A nanobody against a Shewanella antitoxin domain

The surface in question was a mostly helical patch where nonpolar side chains lay among charged and polar ones. It belonged to an antitoxin Xre/MbcA/ParS toxin-binding domain-containing protein from Shewanella, and the binder was a nanobody of 121 residues. Every structure and outcome here was computed, and none came from a laboratory measurement.

The target sequence, possibly one domain of the protein, was: MTKFYGDTIRLSFHKSHLFLVVITILRTFLKWRQLIMVTEAPSASELFRRACDIYDGDLVLAEQLFNSNIPALGNRKPNELLSSPDGRRLLDDLLLKIEYGEFS

The starting nanobody was: DVQLQESGGGSVQAGGSLTLSCTASGLVKRIIAMGWYRQAPGKERELIATILYPGSILYKDSVQGRFIITRDNTGDNTKSTVTLQMNRLKPEDTAVYYCNTEAVTSPEPTWGQGTRVTVSS

In silico complex, binder last:
């Protein structure tokens, strides 16, 4: 009845250590991925500022863009996308394409 | 640059109302956003409400329908005033409220000194 000799000191440490390392790496990767998703949604004012910069500081032209139905946005207005992080990410992508396409 | 003058705030019982005011003066023509952030002890500063040029208004979900932000541009190119009407206040709304402005010509926002709001049960 001395099970502390067999069970208590039995070592599966190789399997346990690898499992812990994999779990730790996976948790770190998932936290990093989640943090990137949260920190990549610009604020509404940052997005409007970028539109202004695209138009050389012209607030009226930026306003006109934000109030236009845009096919690439499913015919929605940028102003309609400002209240959600996903909407702001989508608008961020659009503004990058407008800016990026001017150089190709 | 822009200078901010905050007013309002104080203590109120739950269910009550308060009005905060913020007046921007100086170089106000290029303001693209004016609004309010709040910070409770031990928490990060969070956006509550903002008015964007050309007038789009955004609210934090938890204050939508209770808080009303308005902008008064009467007559004077040298001043811009925003008002935050806070209704049906809850103890969770207790914080220091900061006026915030952003201008197209400056990457850094301008912050007010902070106005304490205390809501007791």
């Amino acid at each position: 009845m001395t099970k502390f000799y067999g069970d208590t000191i039995r070592l599966s440490f190789h399997k346990s250590h690898l499992f812990l390392v994999v779990i730790t790496i996976l948790r770190t990767f998932l936290k990093w991925r989640q943090l990137i998703m949260v920190t990549e949604a610009p604020s509404a004012s940052e997005l409007f500022r970028r539109a202004c910069d695209i138009y050389d500081g012209d607030l009226v032209l930026a306003e006109q863009l934000f109030n236009s139905n845009i096919p690439a946005l499913g015919n929605r207005k940028p102003n309609e996308l400002l209240s959600s992080p996903d909407g702001r990410r989508l608008l961020d992508d659009l503004l990058l394409k407008i800016e990026y396409g001017e150089f190709s | 640059d822009v200078q901010l003058q905050e007013s309002g705030g104080g203590s109120v019982q739950a269910g009550g109302s308060l009005t905060l005011s913020c007046t921007a003066s100086g170089l106000v023509k290029r303001i693209i956003a004016m609004g309010w952030y709040r910070q409770a002890p031990g928490k990060e500063r969070e956006l509550i409400a903002t008015i964007l040029y050309p007038g789009s208004i955004l609210y934090k979900d938890s204050v939508q329908g209770r808080f009303i932000i308005t902008r008064d541009n009467t007559g004077d190119n040298t001043k811009s005033t925003v008002t935050l009407q806070m209704n049906r206040l809850k103890p969770e709304d207790t914080a220091v409220y900061y006026c915030n402005t952003e201008a197209v010509t400056s990457p850094e926002p301008t912050w007010g000194q902070g106005t304490r709001v205390t809501v007791s049960s």

Residues were numbered sequentially along each chain, without an antibody numbering scheme. Every mutation was in the nanobody's variable loops, CDR1, CDR2 and CDR3. Each trial was made on, and compared with, the best design so far, called the parent sequence. The starting design could not be placed confidently on the target.

The first trial was S106R, which put a long, positive side chain at a CDR3 serine with no known contacts. Predicted binding stayed about level. The placement was still uncertain, and the serine was kept.

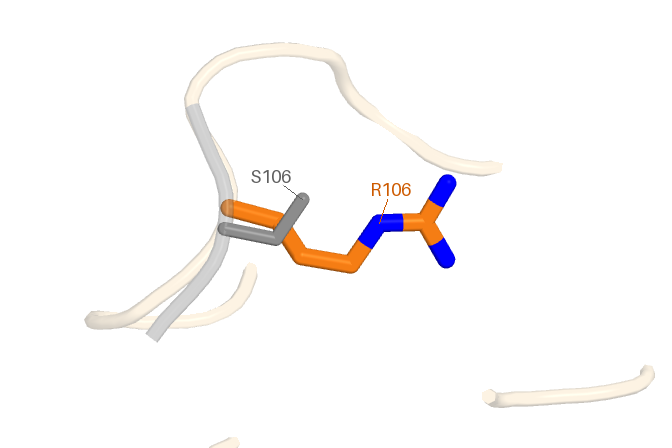
S106R, with no target residue near enough to draw; in the close-ups the old side chain is gray, the new one orange and target residues blue. Here and below, any dashes link polar atoms that lie close in one sampled model; some don't hold up in repeat predictions, and the text doesn't count them.

Y53D exchanged a CDR2 tyrosine, whose partners were likewise unknown, for a small acid. This was predicted to diminish binding. No reliable pose emerged, so the loss of aromatic surface was only a possible cause.

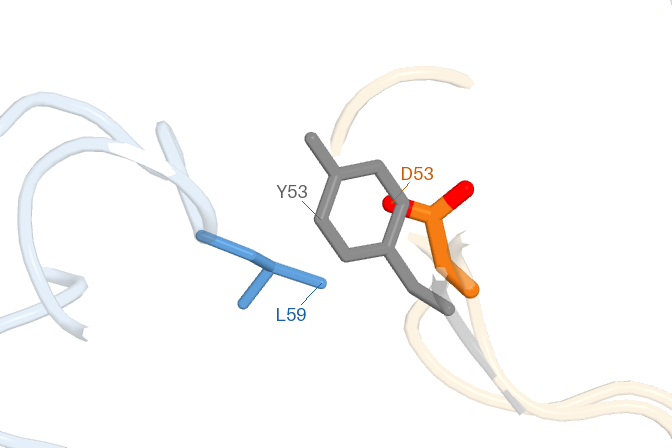
Y53D near target L59, with the old binder superposed on the new pose.

Next, L52H in CDR2 and E102Y in CDR3 put rings in place of a leucine and a glutamate, neither with established contacts. The pair was computed to be unfavorable. With the complex still undefined, neither mutation could be singled out.

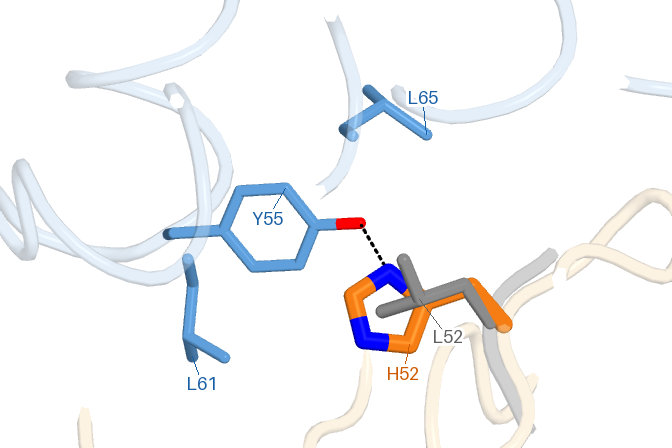
L52H with target Y55, L61 and L65, the old binder overlaid on the new pose.

S56D added a negative charge at a CDR2 serine that had no assigned partner. Binding was predicted to diminish, and the model remained too uncertain to say whether charge or size mattered.

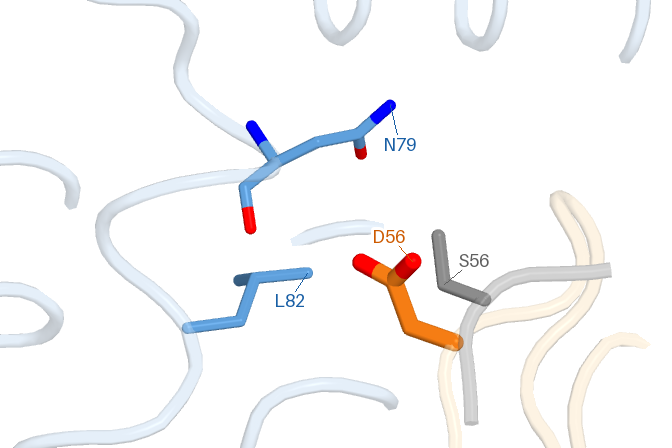
S56D beside target N79 and L82.

In CDR1, I32L moved the branch of an unplaced isoleucine one carbon outward. The swap was predicted to be damaging. It yielded no dependable contacts, though the result hinted that shape mattered here as well as hydrophobicity.

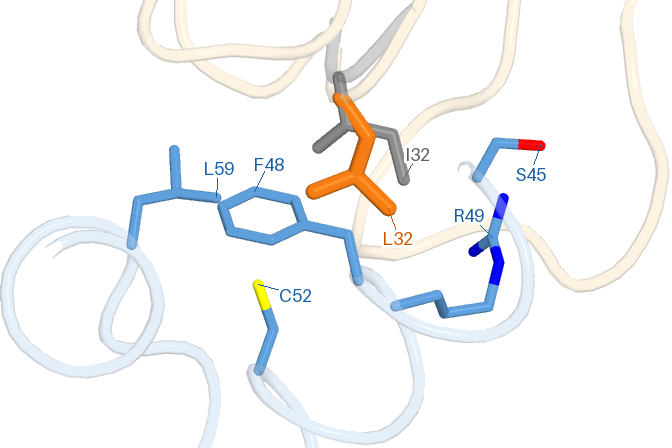
I32L among target S45, F48, R49, C52 and L59.

E102L made the CDR3 glutamate, still without a known partner, nonpolar. The computed effect was unfavorable. The carboxylate may have been useful, but there was no trustworthy structure to show how.

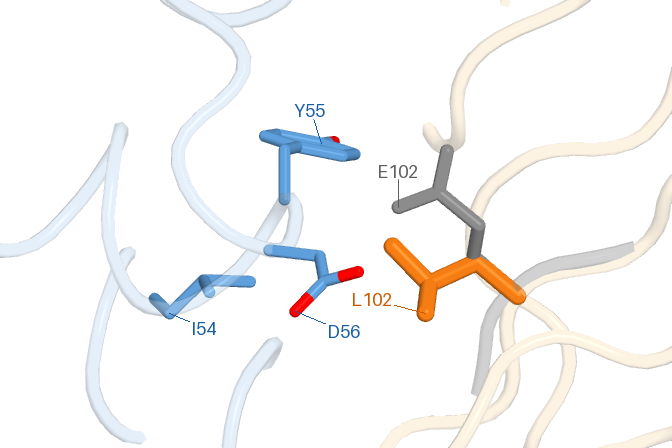
E102L near target I54, Y55 and D56, with the old binder superposed on the new pose.

L52N replaced the CDR2 leucine, its contacts undetermined, with a polar amide of similar size. This was predicted to diminish binding. The nanobody again found no settled position, leaving a preference for nonpolar character as a guess.

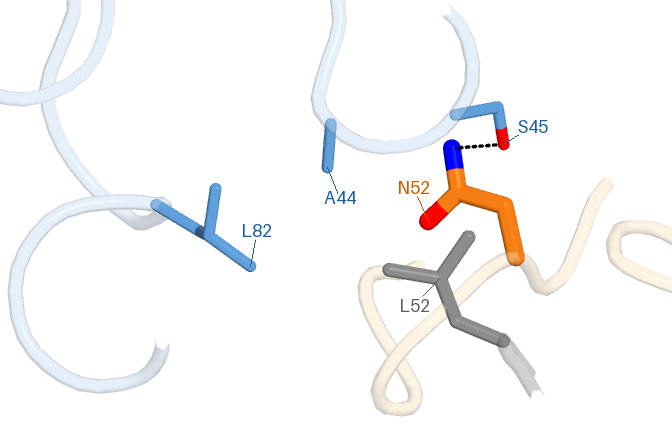
L52N beside target A44, S45 and L82.

E102D kept the charge of the unplaced glutamate and shortened it by one carbon. It was predicted to be damaging. The pose stayed uncertain, but charge alone was evidently not enough, and reach may have counted too.

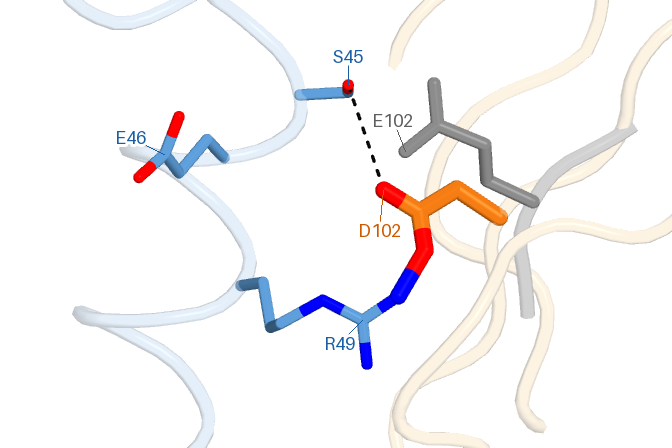
E102D with target S45, E46 and R49.

S106D tried an acid at the CDR3 serine, for which no contact had been established. The mutation was predicted to be tolerated, with neither a gain nor a firm pose, and was not kept. Opposite charges had now made little difference here.

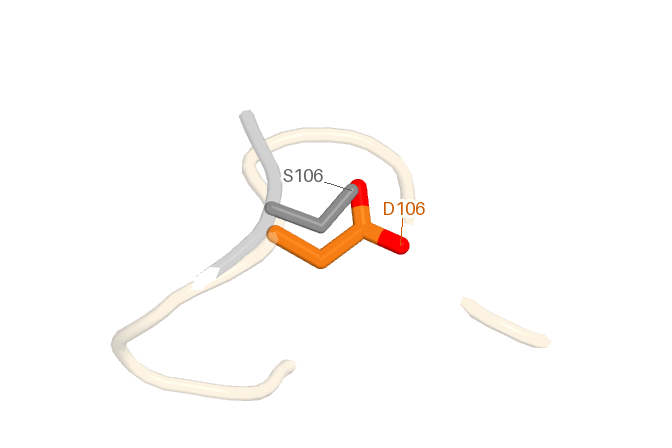
S106D, with no target residue close enough to show.

I32P put proline at the CDR1 isoleucine, whose neighbors were still undefined. It was computed to be unfavorable. No clear interface formed, although proline's smaller side chain and restricted backbone were both plausible costs.

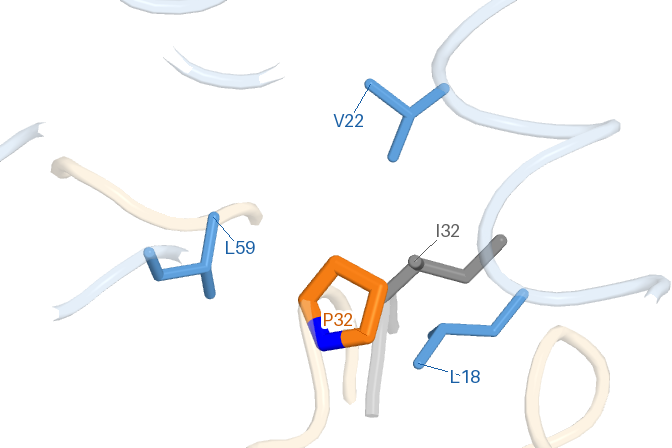
I32P with target L18, V22 and L59, the old binder overlaid on the new pose.

P107K swapped a CDR3 proline of unknown contacts for a flexible, positive lysine. Predicted binding was essentially unchanged. The placement remained doubtful, and the starting design continued as the parent sequence.

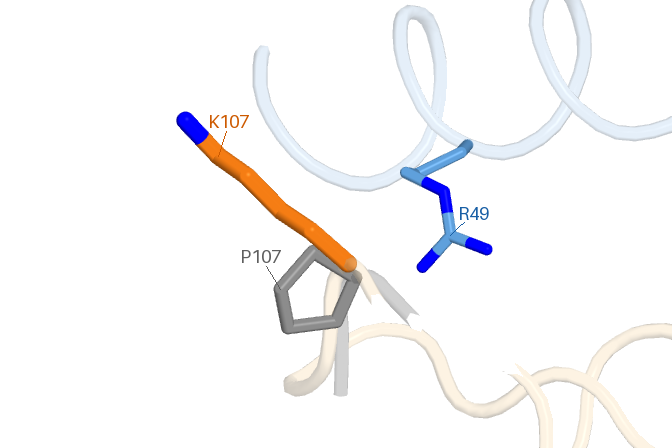
P107K near target R49.

A103L enlarged a CDR3 alanine that had no identified partner. This was predicted to boost binding greatly, and the design became the parent sequence. The nanobody now had a defined pose, in which L103 made a backbone hydrogen bond to target R49. Alanine has the same backbone, so that contact did not explain the gain. Leucine may instead have favored a loop shape that suited the target.

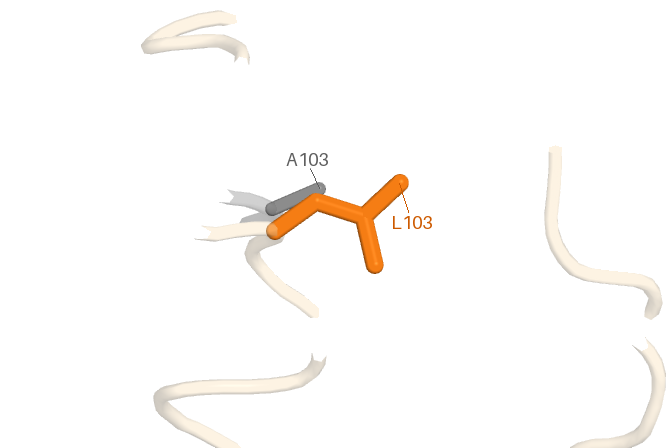
A103L, with no target residue within drawing range.

S56V placed a branched, nonpolar side chain at the CDR2 serine, which in the new parent sequence hydrogen-bonded to target N79. It was predicted to be severely damaging. Valine rested against target N79 and L82 without that bond. Elsewhere, binder R30 lost its hydrogen bond to the backbone of target G57, and binder P54 lost contact with target F66. These wider losses suggested that the extra bulk had displaced the loops.

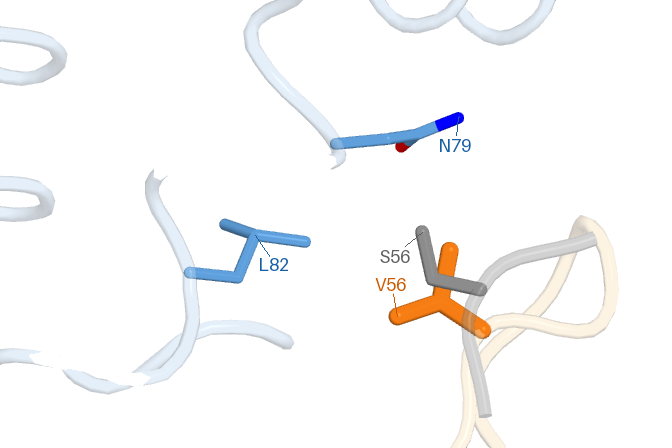
S56V against target N79 and L82.

P54Y and L58I were made together in CDR2. The proline had lain against target F48, E63 and F66, and the leucine against target L82 and S83. The combination was computed to be unfavorable. Y54 kept F48 and E63 and hydrogen-bonded to target N79, but left F66, while I58 touched target A44 and L82. Binder R30 lost its bond to target G57, binder L52 came away from A44, and binder Y53 from E63. Either mutation could have shifted the fit, at a cost the new hydrogen bond apparently did not repay.

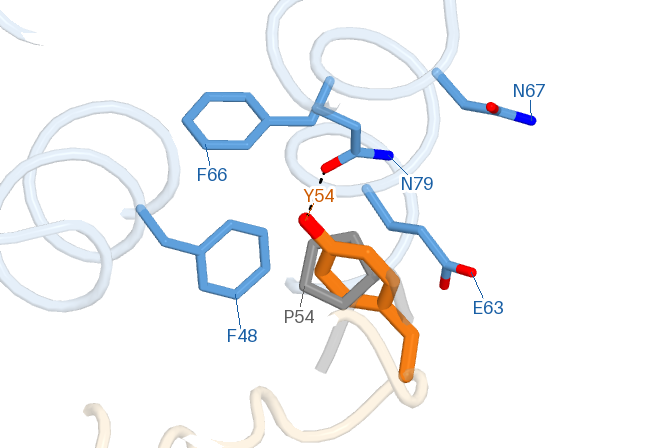
P54Y among target F48, E63, F66, N67 and N79.

S56A came with P107R. The CDR2 serine had hydrogen-bonded to target N79, whereas the CDR3 proline had only grazed target R49. Together they were predicted to be advantageous, and both entered the parent sequence. A56 sat against N79, binder P54 gained packing and a backbone hydrogen bond with that same asparagine, and R107 formed a salt bridge with target E46. The small alanine may have let CDR2 settle closer, or the new charge pair may have helped; the trial could not separate them. It did suggest that valine's problem had been more its bulk than the missing hydroxyl.

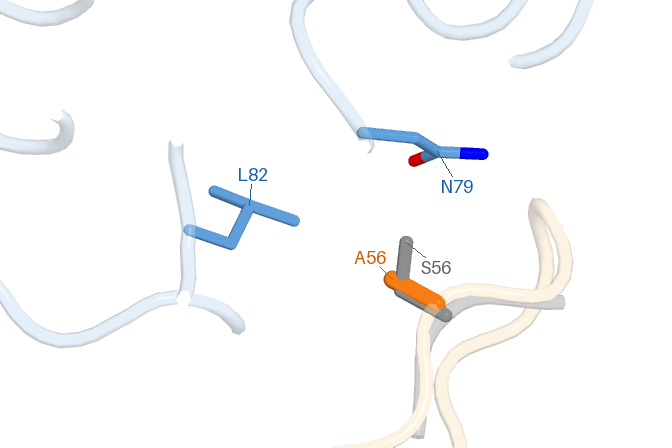
S56A next to target N79 and L82.

G55Y and E102Q followed. The CDR2 glycine had brushed target N79, and the CDR3 glutamate had made a hydrogen bond to target S45 and a salt bridge with target R49. Binding was predicted to diminish sharply. The model no longer placed the nanobody with confidence. Glutamine could not form the salt bridge, in keeping with the earlier setbacks at position 102, but a tyrosine in place of a flexible glycine could equally have disrupted CDR2.

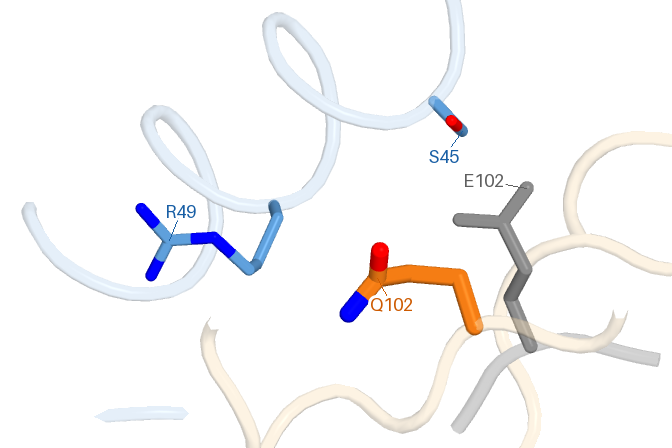
E102Q with target S45 and R49.

R30Q in CDR1 was paired with Y53I in CDR2. In this parent sequence the arginine lightly touched target G57 and L59, and the tyrosine lay across target F48, L59 and E63. The result was computed to be strongly unfavorable. Q30 held no consistent contact, I53 retained only F48, and binder P54 lost its packing against target N79. Isoleucine probably could not span the surface the ring had covered, though the loss of arginine may also have contributed.

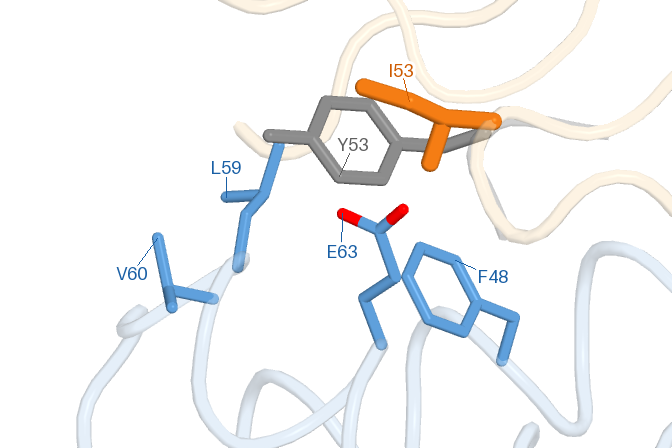
Y53I among target F48, L59, V60 and E63.

L52H was then tried alone, at a leucine that now rested on target A44. It was predicted to be highly damaging. Histidine touched target A44 and S45 and hydrogen-bonded to S45, while binder Y53 gained a hydrogen bond to target E63, so the contacts did not account for the loss. One inference, consistent with L52N, was that partly burying a polar group here cost more than its hydrogen bonds returned.

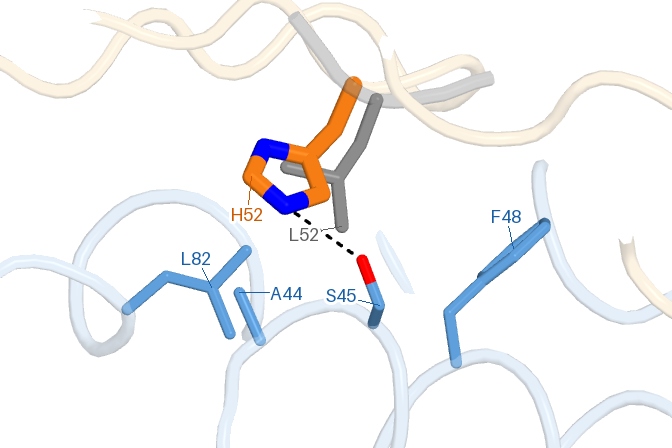
L52H with target A44, S45, F48 and L82.

P54S replaced a proline that was touching target F48, E63, F66 and N79 and making backbone hydrogen bonds to target N67 and N79. The mutation was predicted to boost binding and was kept. Serine preserved those backbone bonds and the contacts with F48 and F66, gave up the packing on E63 and N79, and added a side-chain hydrogen bond to N79. Binder L52 also gained contact with target S45. Tyrosine had bonded to N79 too, so the likely advantage was making that bond while staying small enough to preserve the fit.

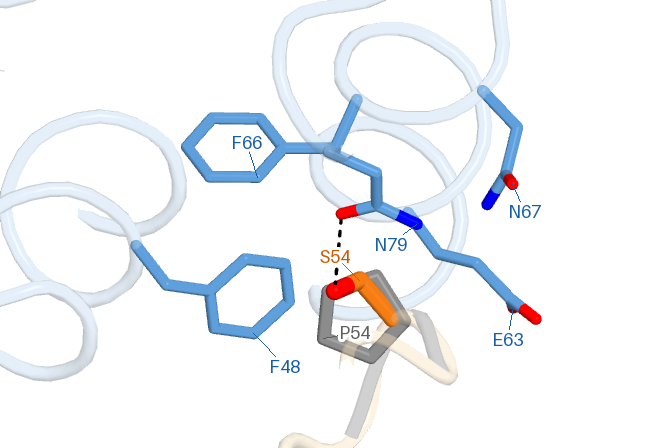
P54S among target F48, E63, F66, N67 and N79.

The best design overall carried P54S, S56A, A103L and P107R. It had a confidently modeled interface, and its predicted binding was far better than that of the start.

Its sequence was: DVQLQESGGGSVQAGGSLTLSCTASGLVKRIIAMGWYRQAPGKERELIATILYSGAILYKDSVQGRFIITRDNTGDNTKSTVTLQMNRLKPEDTAVYYCNTELVTSREPTWGQGTRVTVSS

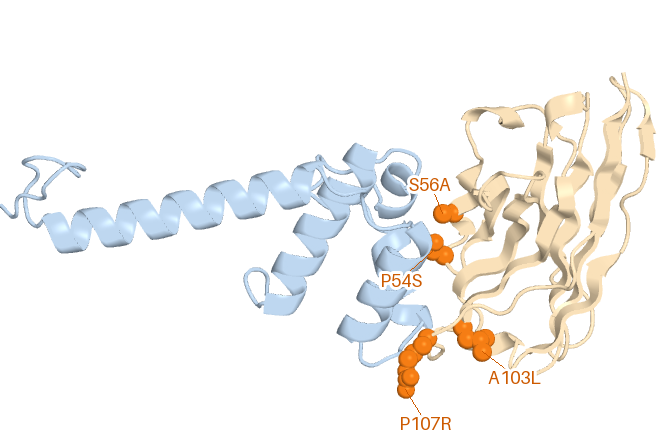
The whole final complex, with the target pale blue, the binder pale orange and the side chains that differ from the start as orange spheres.

What the predictions favored was, first, nonpolar cover for the target's hydrophobic residues. Binder I32 lay on target F48, R49 and L59, the ring of binder Y53 on F48, L59 and E63, and binder V104 on C52 and L59. Binder L52 covered target A44 and S45, and binder L58 covered L82 and S83. At the edge, binder R30 hydrogen-bonded to the backbone of target G57.

Around target R49, the predictions favored a full-length glutamate at binder position 102, which paired with the arginine and bonded to target S45. Binder L103, V104 and S106 held R49 through backbone hydrogen bonds. Leucine at 103 gave the largest predicted step forward, although its side chain's role remained unexplained. Arginine at 107 was less certain: it was never tested alone, and its salt bridge was not among the final contacts.

Near target F66, N67 and N79, the predictions favored small binder residues, with serine at 54 and, as part of a paired change, alanine at 56. They argued against valine or aspartate at 56, polar residues at 52, reshaping I32, removing the ring at 53, and shortening or neutralizing E102, though several of those comparisons lacked a reliable pose. Bulky rings at 54 and 55 were suspect as well, each having been tried only alongside another mutation. Added hydrogen bonds were predicted to help only when the surrounding fit was preserved.